# A nanobody against the tape measure chaperone

Target, the tape measure chaperone: MAKFKIRIGGELPSFKLPVTFTCPDGKDATINMTVKHHSTDEMKEFYESEEKAPKGNVDFIRFMAEGWDLDEEFTDENISWLCSHYPSFVMALPQTYMAALAGHRAKV

Starting nanobody: QVQLVESGGGLVQPGGSLRLSCAASRSLSDFFSMGWYRQAPGKERESVASHYGRRRIIYADSVKGRFTISRDNAKNTVYLQMNSLKPEDTAVYYCTTIDYDDGERSWGQGTQVTVSS

Backbone model:
Amino acid sequence: MAKFKIRIGGELPSFKLPVTFTCPDGKDATINMTVKHHSTDEMKEFYESEEKAPKGNVDFIRFMAEGWDLDEEFTDENISWLCSHYPSFVMALPQTYMAALAGHRAKV
Amino acid sequence: QVQLVESGGGLVQPGGSLRLSCAASRSLSDFFSMGWYRQAPGKERESVASHYGRRRIIYADSVKGRFTISRDNAKNTVYLQMNSLKPEDTAVYYCTTIDYDDGERSWGQGTQVTVSS
Repeated sequence: MAKFKIRIGGELPSFKLPVTFTCPDGKDATINMTVKHHSTDEMKEFYESEEKAPKGNVDFIRFMAEGWDLDEEFTDENISWLCSHYPSFVMALPQTYMAALAGHRAKV
Repeated sequence: QVQLVESGGGLVQPGGSLRLSCAASRSLSDFFSMGWYRQAPGKERESVASHYGRRRIIYADSVKGRFTISRDNAKNTVYLQMNSLKPEDTAVYYCTTIDYDDGERSWGQGTQVTVSS
């Protein structure tokens, strides 16, 4: 199998990110997201942009993520449904993502 | 690193209003997240309101419609306008940030809000 090797200036592969959040019944759930590897400059430029910064959940999430391990397809409609029914996921994803980008180890 | 200084807490009657301020020692554009958590006696710290980037705002269900988070970039300050306060809102309120560059969460020292008749 080919090993991942860092290349300066090369494209950065997406990676898997487990996101754990508390459901309305008080139990934890985990969704394994497929997330994009943004630089800190890319994160700041997008989320602080006067014109582009997202106000809604779909655009907010799609900049960070491109997929998940749920059976349902990763679509705007399904993202919206998830966010409206599991607001704790909306809170957990960005925090987990920023920790991962910064190299903070997620605990199992 | 960042210093976060909260102010505006105090004692207020039920139905009253308070405005919390959090002055940051750096530009607010340095933070992916800036917002407010609270901790009541005997309870875990919980999120109240968070500002993600320039425009995304998320509130806890328990405060929706009563609390408004805002920021003033020129003053490096985040506000929490708290209206229609209830005894259940009694807590220490903490300002918190997540830095774009290192992903680290920082906390202020907290400001006490007490809602009592």

The site has a hydrophobic center, made of target Met43, Tyr47, Phe60, Val90, Met91, Pro94 and Met98. Around it lie the target's polar Lys44, Glu48 and Gln95 and a loop running from Ser49 to Gly56. The nanobody engages it with all three binding loops (CDRs) and part of its framework. Numbering is sequential along each chain and follows no antibody scheme.

Nothing here is measured in a lab: the structures are predicted, and each effect is judged from the computed interface. Every variant is built on the best design so far, the incumbent, and compared with it.

## The CDRs across the site

I58K/D102H changes CDR2 Ile58, which rests on target Val90 and Met91, and CDR3 Asp102, whose backbone hydrogen-bonds to target His104. The variant comes out behind in the prediction. Lys58 keeps the same neighbors, while His102 loses the bond. A charge against a hydrophobic patch is a plausible cost, but either mutation could be responsible.

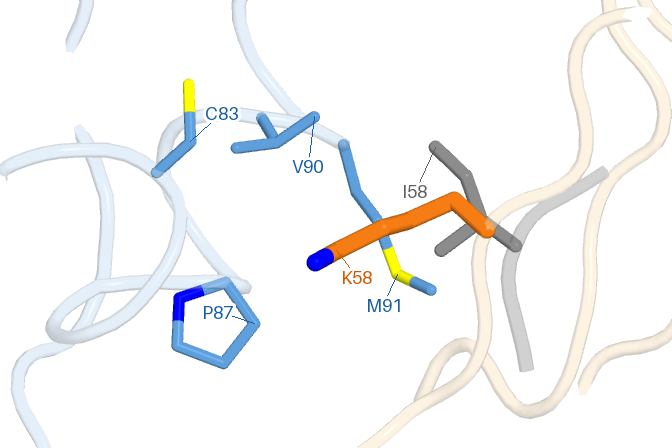
I58K near target Pro87, Val90 and Met91, with the old side chain gray, the new one orange and target residues blue. Throughout, dashed lines are the polar contacts of just the one model drawn; some don't hold up in repeat predictions, and the text doesn't count them.

G53V/R55Y alters CDR2, where Gly53 grazes target Tyr47 and Glu48, and Arg55 lies on the target loop, bonding to the backbone of its Glu51 and Ala53. The pair is predicted to bind far worse. No reliable pose emerges, so contacts offer no explanation, though valine may not fit where glycine sits.

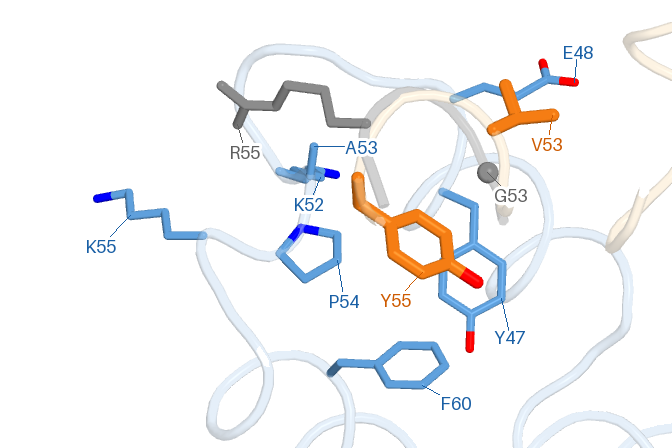
G53V/R55Y with target Tyr47, Glu48, Ala53 and Lys55.

F32I/Y100K replaces two rings. CDR1 Phe32 sits among target Met43, Tyr47, Phe60, Pro94 and Met98, while CDR3 Tyr100 lies along target Met43, Lys44 and Tyr47 and hydrogen-bonds to Glu48. The change is computed to be strongly unfavorable, and the binder can no longer be placed with confidence. Probably at least one ring anchors the interface.

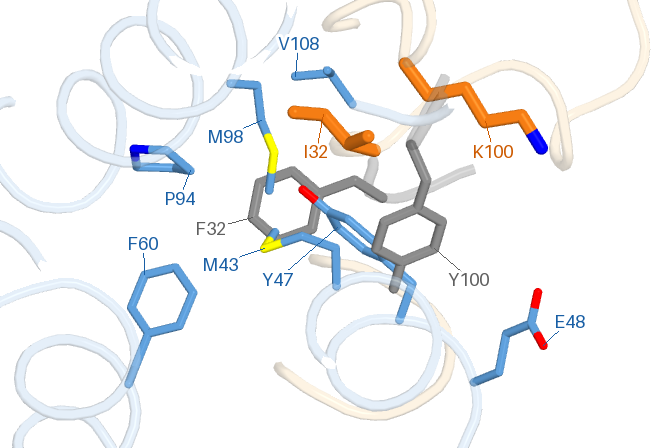
F32I/Y100K with target Met43, Tyr47, Glu48, Phe60, Pro94 and Met98.

F31L/R55N changes CDR1 Phe31, which only brushes target Glu48, along with the binder's loop-contacting Arg55. It is predicted to be harmless, and the starting design remains the incumbent. Leu31 stays peripheral, and Asn55 bonds to the backbone of target Pro54, which suggests that position 55 can do without a positive charge.

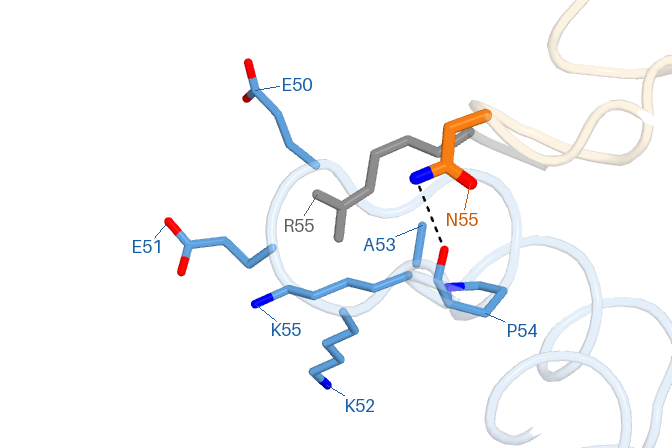
R55N beside the target loop from Glu50 to Lys55.

## The hydrophobic center and its edge

Y52F removes the hydroxyl from CDR2 Tyr52, which touches target Phe60 and Pro94 and hydrogen-bonds to Gln95. This variant comes out ahead in the prediction and becomes the incumbent. Phe52 nestles against target Tyr47, Met91, Pro94 and Gln95. A fully nonpolar ring apparently suits this pocket enough to outweigh several lost polar contacts.

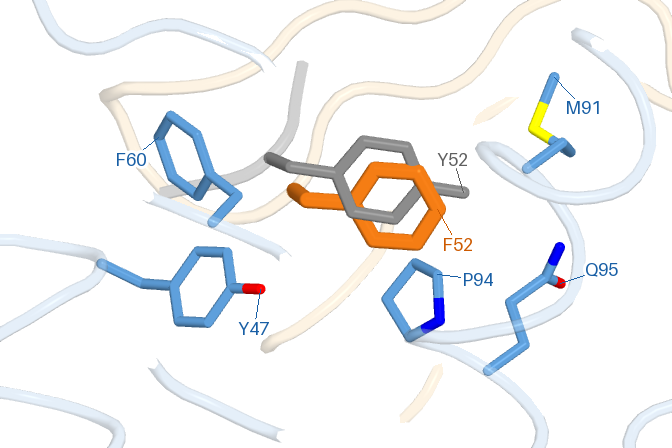
Y52F among target Tyr47, Phe60, Met91, Pro94 and Gln95.

S29R lengthens CDR1 Ser29, which has no steady target contact in the incumbent. Predicted binding is about the same, and the mutation is not kept. Arg29 merely skims target Lys44 and Glu48, probably too loosely for its charge to matter.

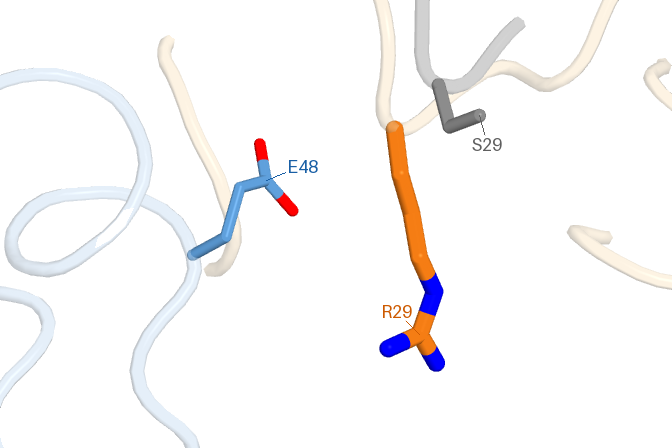
S29R near target Glu48.

F32Y/R56Q adds a hydroxyl to the binder's Phe32, in the hydrophobic center, and shortens CDR2 Arg56, which bonds to target Asn57 and leans on Phe60. The variant falls far behind in the prediction. Tyr32 keeps its neighbors and gains a bond to the backbone of target Pro94, while Gln56 still reaches both partners. These contacts do not explain the drop; burying a hydroxyl or losing arginine's charge might.

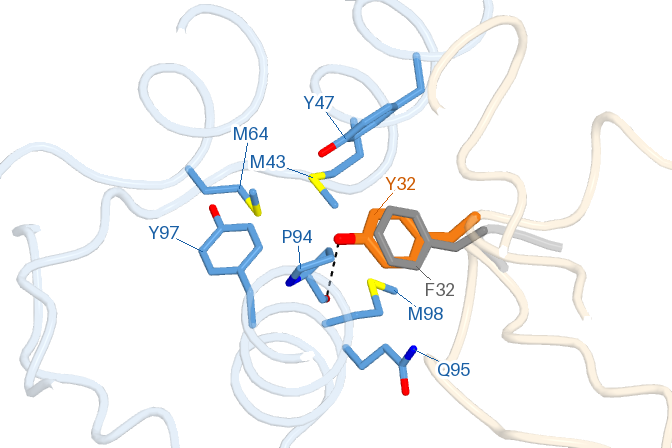
F32Y among target Met43, Tyr47, Pro94 and Met98.

G53I/R56Q combines that same Arg56 substitution with a bulky replacement for the binder's Gly53, beside target Tyr47 and Glu48. It is predicted to be very harmful and yields no dependable pose. Since R56Q allowed a pose in the previous variant, and both branched replacements of Gly53 accompany the loss of one, CDR2 probably needs glycine's small size or flexibility.

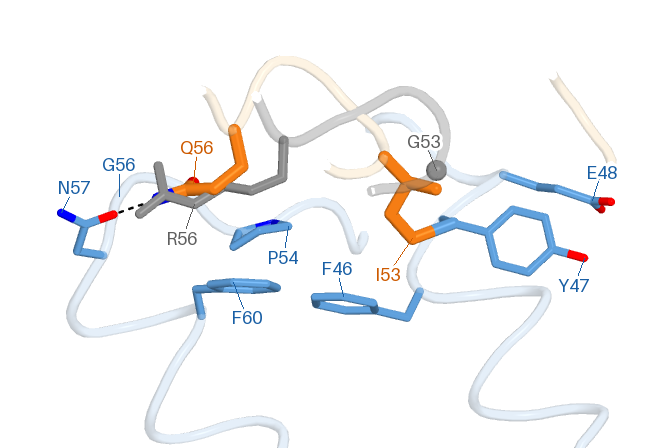
G53I/R56Q with target Tyr47, Glu48, Asn57 and Phe60.

F52M puts a flexible chain in place of the binder ring that meets target Tyr47, Met91, Pro94 and Gln95. The result is predicted to bind much worse. Met52 retains the others but loses Met91, as does the binder's Ser50. Hydrophobicity alone seems insufficient here, and a broad, rigid ring probably fills the space better.

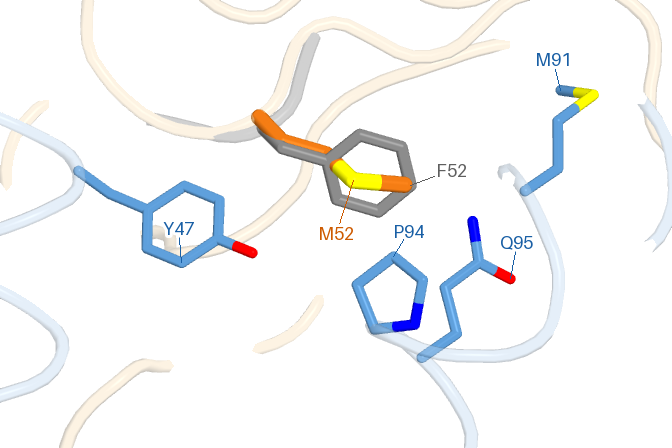
F52M among target Tyr47, Met91, Pro94 and Gln95.

## The target loop and the CDR3 flank

R55H/G103L changes both flanks. The binder's Arg55 now forms a salt bridge with target Glu51 but lies close to the like-charged Lys55, and CDR3 Gly103 scarcely reaches target Met98, Ala102 and His104. The pair is computed to be favorable and is carried forward. His55 lies against target Ala53, Pro54 and Lys55, while Leu103 covers target Thr40, Met98, Leu101 and Ala102. Reduced repulsion, new hydrophobic packing or both could account for the gain.

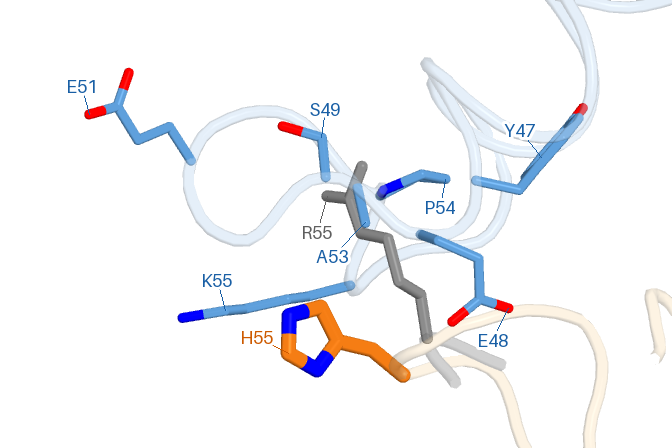
R55H with target Tyr47, Glu51, Ala53, Pro54 and Lys55.

F52I/R56S shrinks two CDR2 residues: Phe52, now against target Phe60, Met91, Pro94 and Gln95, and Arg56, which stretches along the target loop and bonds to its Lys55 backbone and to Asn57. In the prediction it comes out far behind. Ile52 touches only target Tyr47 and Phe60, and Ser56 only Phe60, so lost packing and lost hydrogen bonds may both contribute.

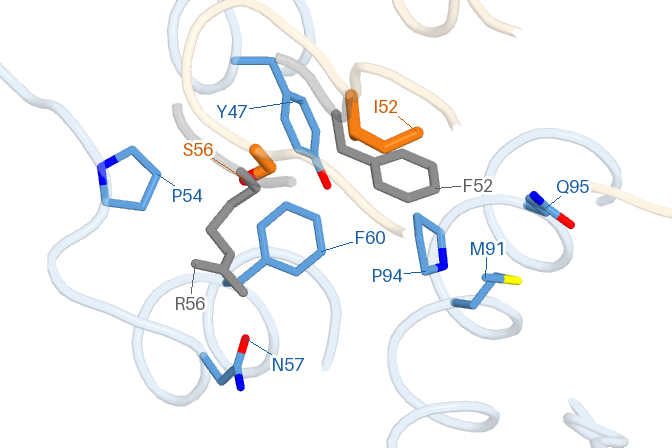
F52I/R56S with target Tyr47, Asn57, Phe60, Met91 and Pro94.

H55I/R105Y replaces the binder's His55 on the target loop and CDR3 Arg105, which hydrogen-bonds to target Gln95. Much worse binding is predicted. Ile55 loses contact with target Pro54, and Tyr105 gives up the bond to touch target Val108 instead. Either loss could matter.

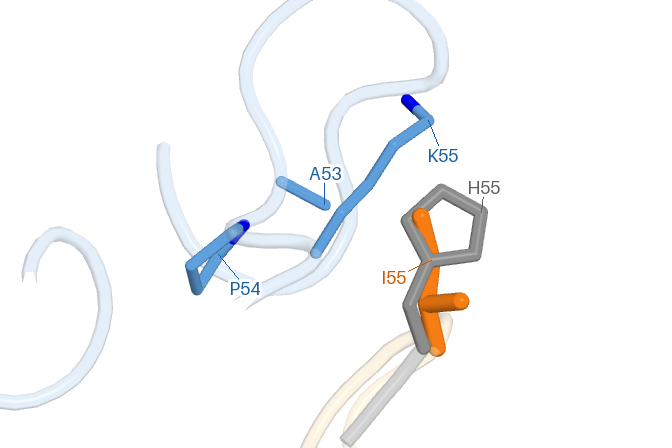
H55I against target Ala53, Pro54 and Lys55.

R56Y changes only the binder arginine that spans the target loop, Asn57 and Phe60. It is computed to be unfavorable. Tyr56 keeps the bond to target Asn57 and adds Val90, but loses the bond to the Lys55 backbone, while the binder's Phe52 and His55 each shed some packing. The stiff ring may fit at its neighbors' expense.

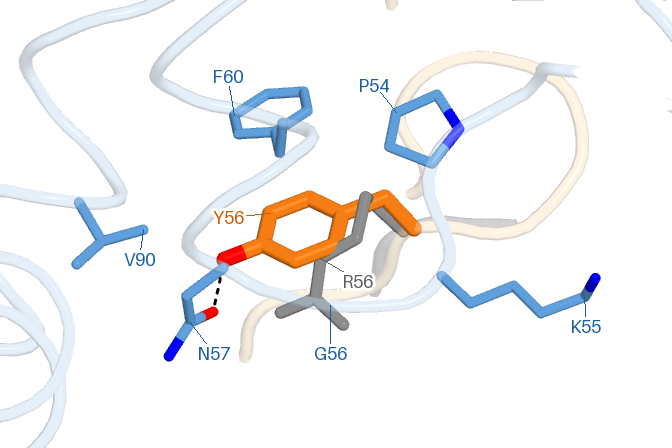
R56Y with target Lys55, Gly56, Asn57, Phe60 and Val90.

## Around target Glu48, Met91 and Gln95

M34R/I58V changes CDR1 Met34, which has no stable target contact, and trims CDR2 Ile58 on target Val90 and Met91. Predicted to bind better, this variant becomes the incumbent. Arg34 forms a salt bridge with target Glu48, and Val58 keeps both hydrophobic partners. The new charge pair is an appealing explanation, although neither mutation is tested alone.

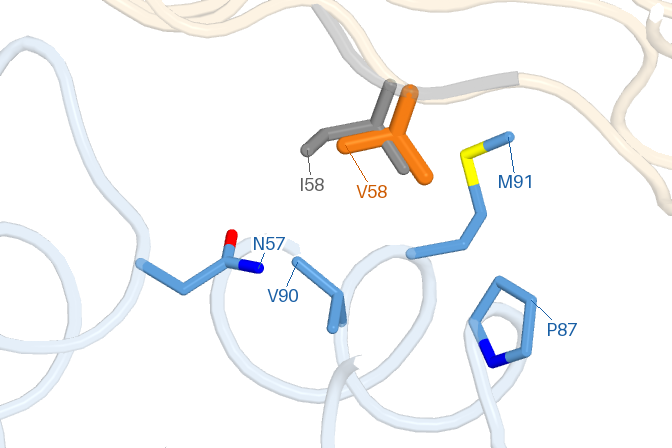
I58V near target Asn57, Pro87, Val90 and Met91.

S33E/L103F extends CDR1 Ser33, also without a steady partner, and enlarges CDR3 Leu103 on target Thr40, Met98, Leu101 and Ala102. The combination is predicted to be helpful, and both mutations are kept. Glu33 hydrogen-bonds to target Gln95 as the binder's Arg105 lets go of it, and Phe103 adds target Met43 to leucine's contacts. A new polar partner and fuller packing may each play a part.

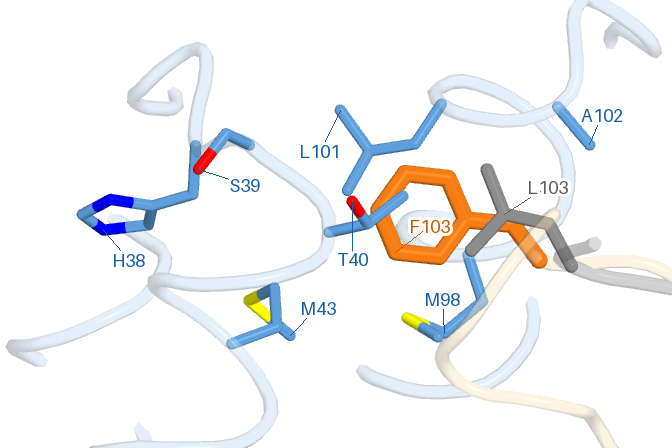
L103F among target Thr40, Met43, Met98, Leu101 and Ala102.

S50I/R105H changes CDR2 Ser50, in light contact with target Met91 and Gln95, and CDR3 Arg105, which now only grazes Gln95. It is computed to be highly unfavorable. Ile50 presses on target Met91, and His105 has no consistent partner. The contacts leave so large a loss unexplained, though isoleucine might crowd the interface.

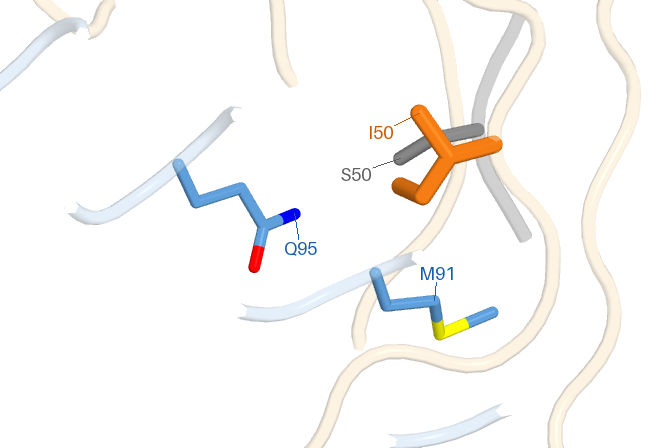
S50I beside target Met91 and Gln95.

Y59V/R105K alters two marginal contacts, CDR2 Tyr59 near target Met91 and CDR3 Arg105 near target Gln95. The prediction puts it level with the incumbent, which stays. Both new residues remain on the fringe. Lysine preserves the charge that the tyrosine and histidine variants lacked, so charge at binder position 105 may matter, but each of those carried a second mutation.

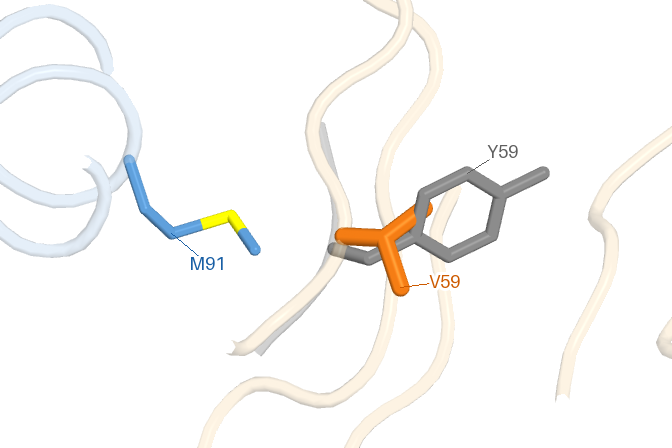
Y59V near target Met91.

Y59R puts a charge in place of the binder's Tyr59, at the edge of target Met91. The computed effect is neutral, and the incumbent is retained. Arg59 hardly reaches Met91 either, suggesting that this position contributes little.

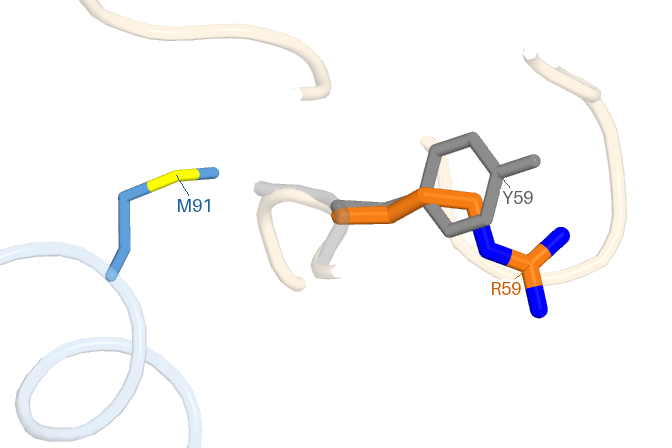
Y59R near target Met91.

## The whole interface

The best design is the one reached with S33E/L103F. It differs from the start by S33E/M34R/Y52F/R55H/I58V/G103F and comes out far ahead of it in the prediction, with a confidently modelled interface.

Final nanobody: QVQLVESGGGLVQPGGSLRLSCAASRSLSDFFERGWYRQAPGKERESVASHFGRHRIVYADSVKGRFTISRDNAKNTVYLQMNSLKPEDTAVYYCTTIDYDDFERSWGQGTQVTVSS

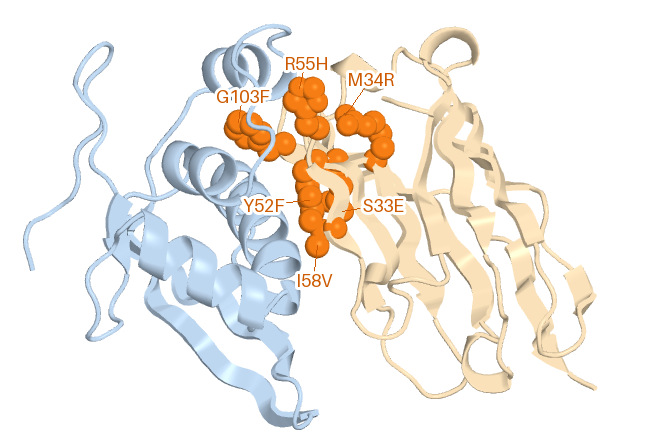
The final complex, with the target pale blue, the binder pale orange and side chains that differ from the start as orange spheres.

The predictions favor a binder that covers the target's hydrophobic surface with aromatic rings. The evidence is clearest at binder position 52, where phenylalanine outperforms both tyrosine and methionine in single mutations. Paired mutations support Phe32, Tyr100 and Phe103, along with a nonpolar residue at position 58 over target Val90 and Met91.

Around that core, the favored design matches polar groups: binder Arg34 to target Glu48, binder Glu33 to target Gln95, and binder Arg56 to target Asn57 and the adjoining loop, on which the binder's His55 also rests. Binder positions 29, 31 and 59 appear tolerant.

The predictions argue against replacing the binder's Phe52 or Arg56. Less certainly, since these changes come only in pairs, they also discourage bulk at positions 50 and 53, a hydroxyl on the ring at 32, a charge at 58 and loss of the positive charge at 105.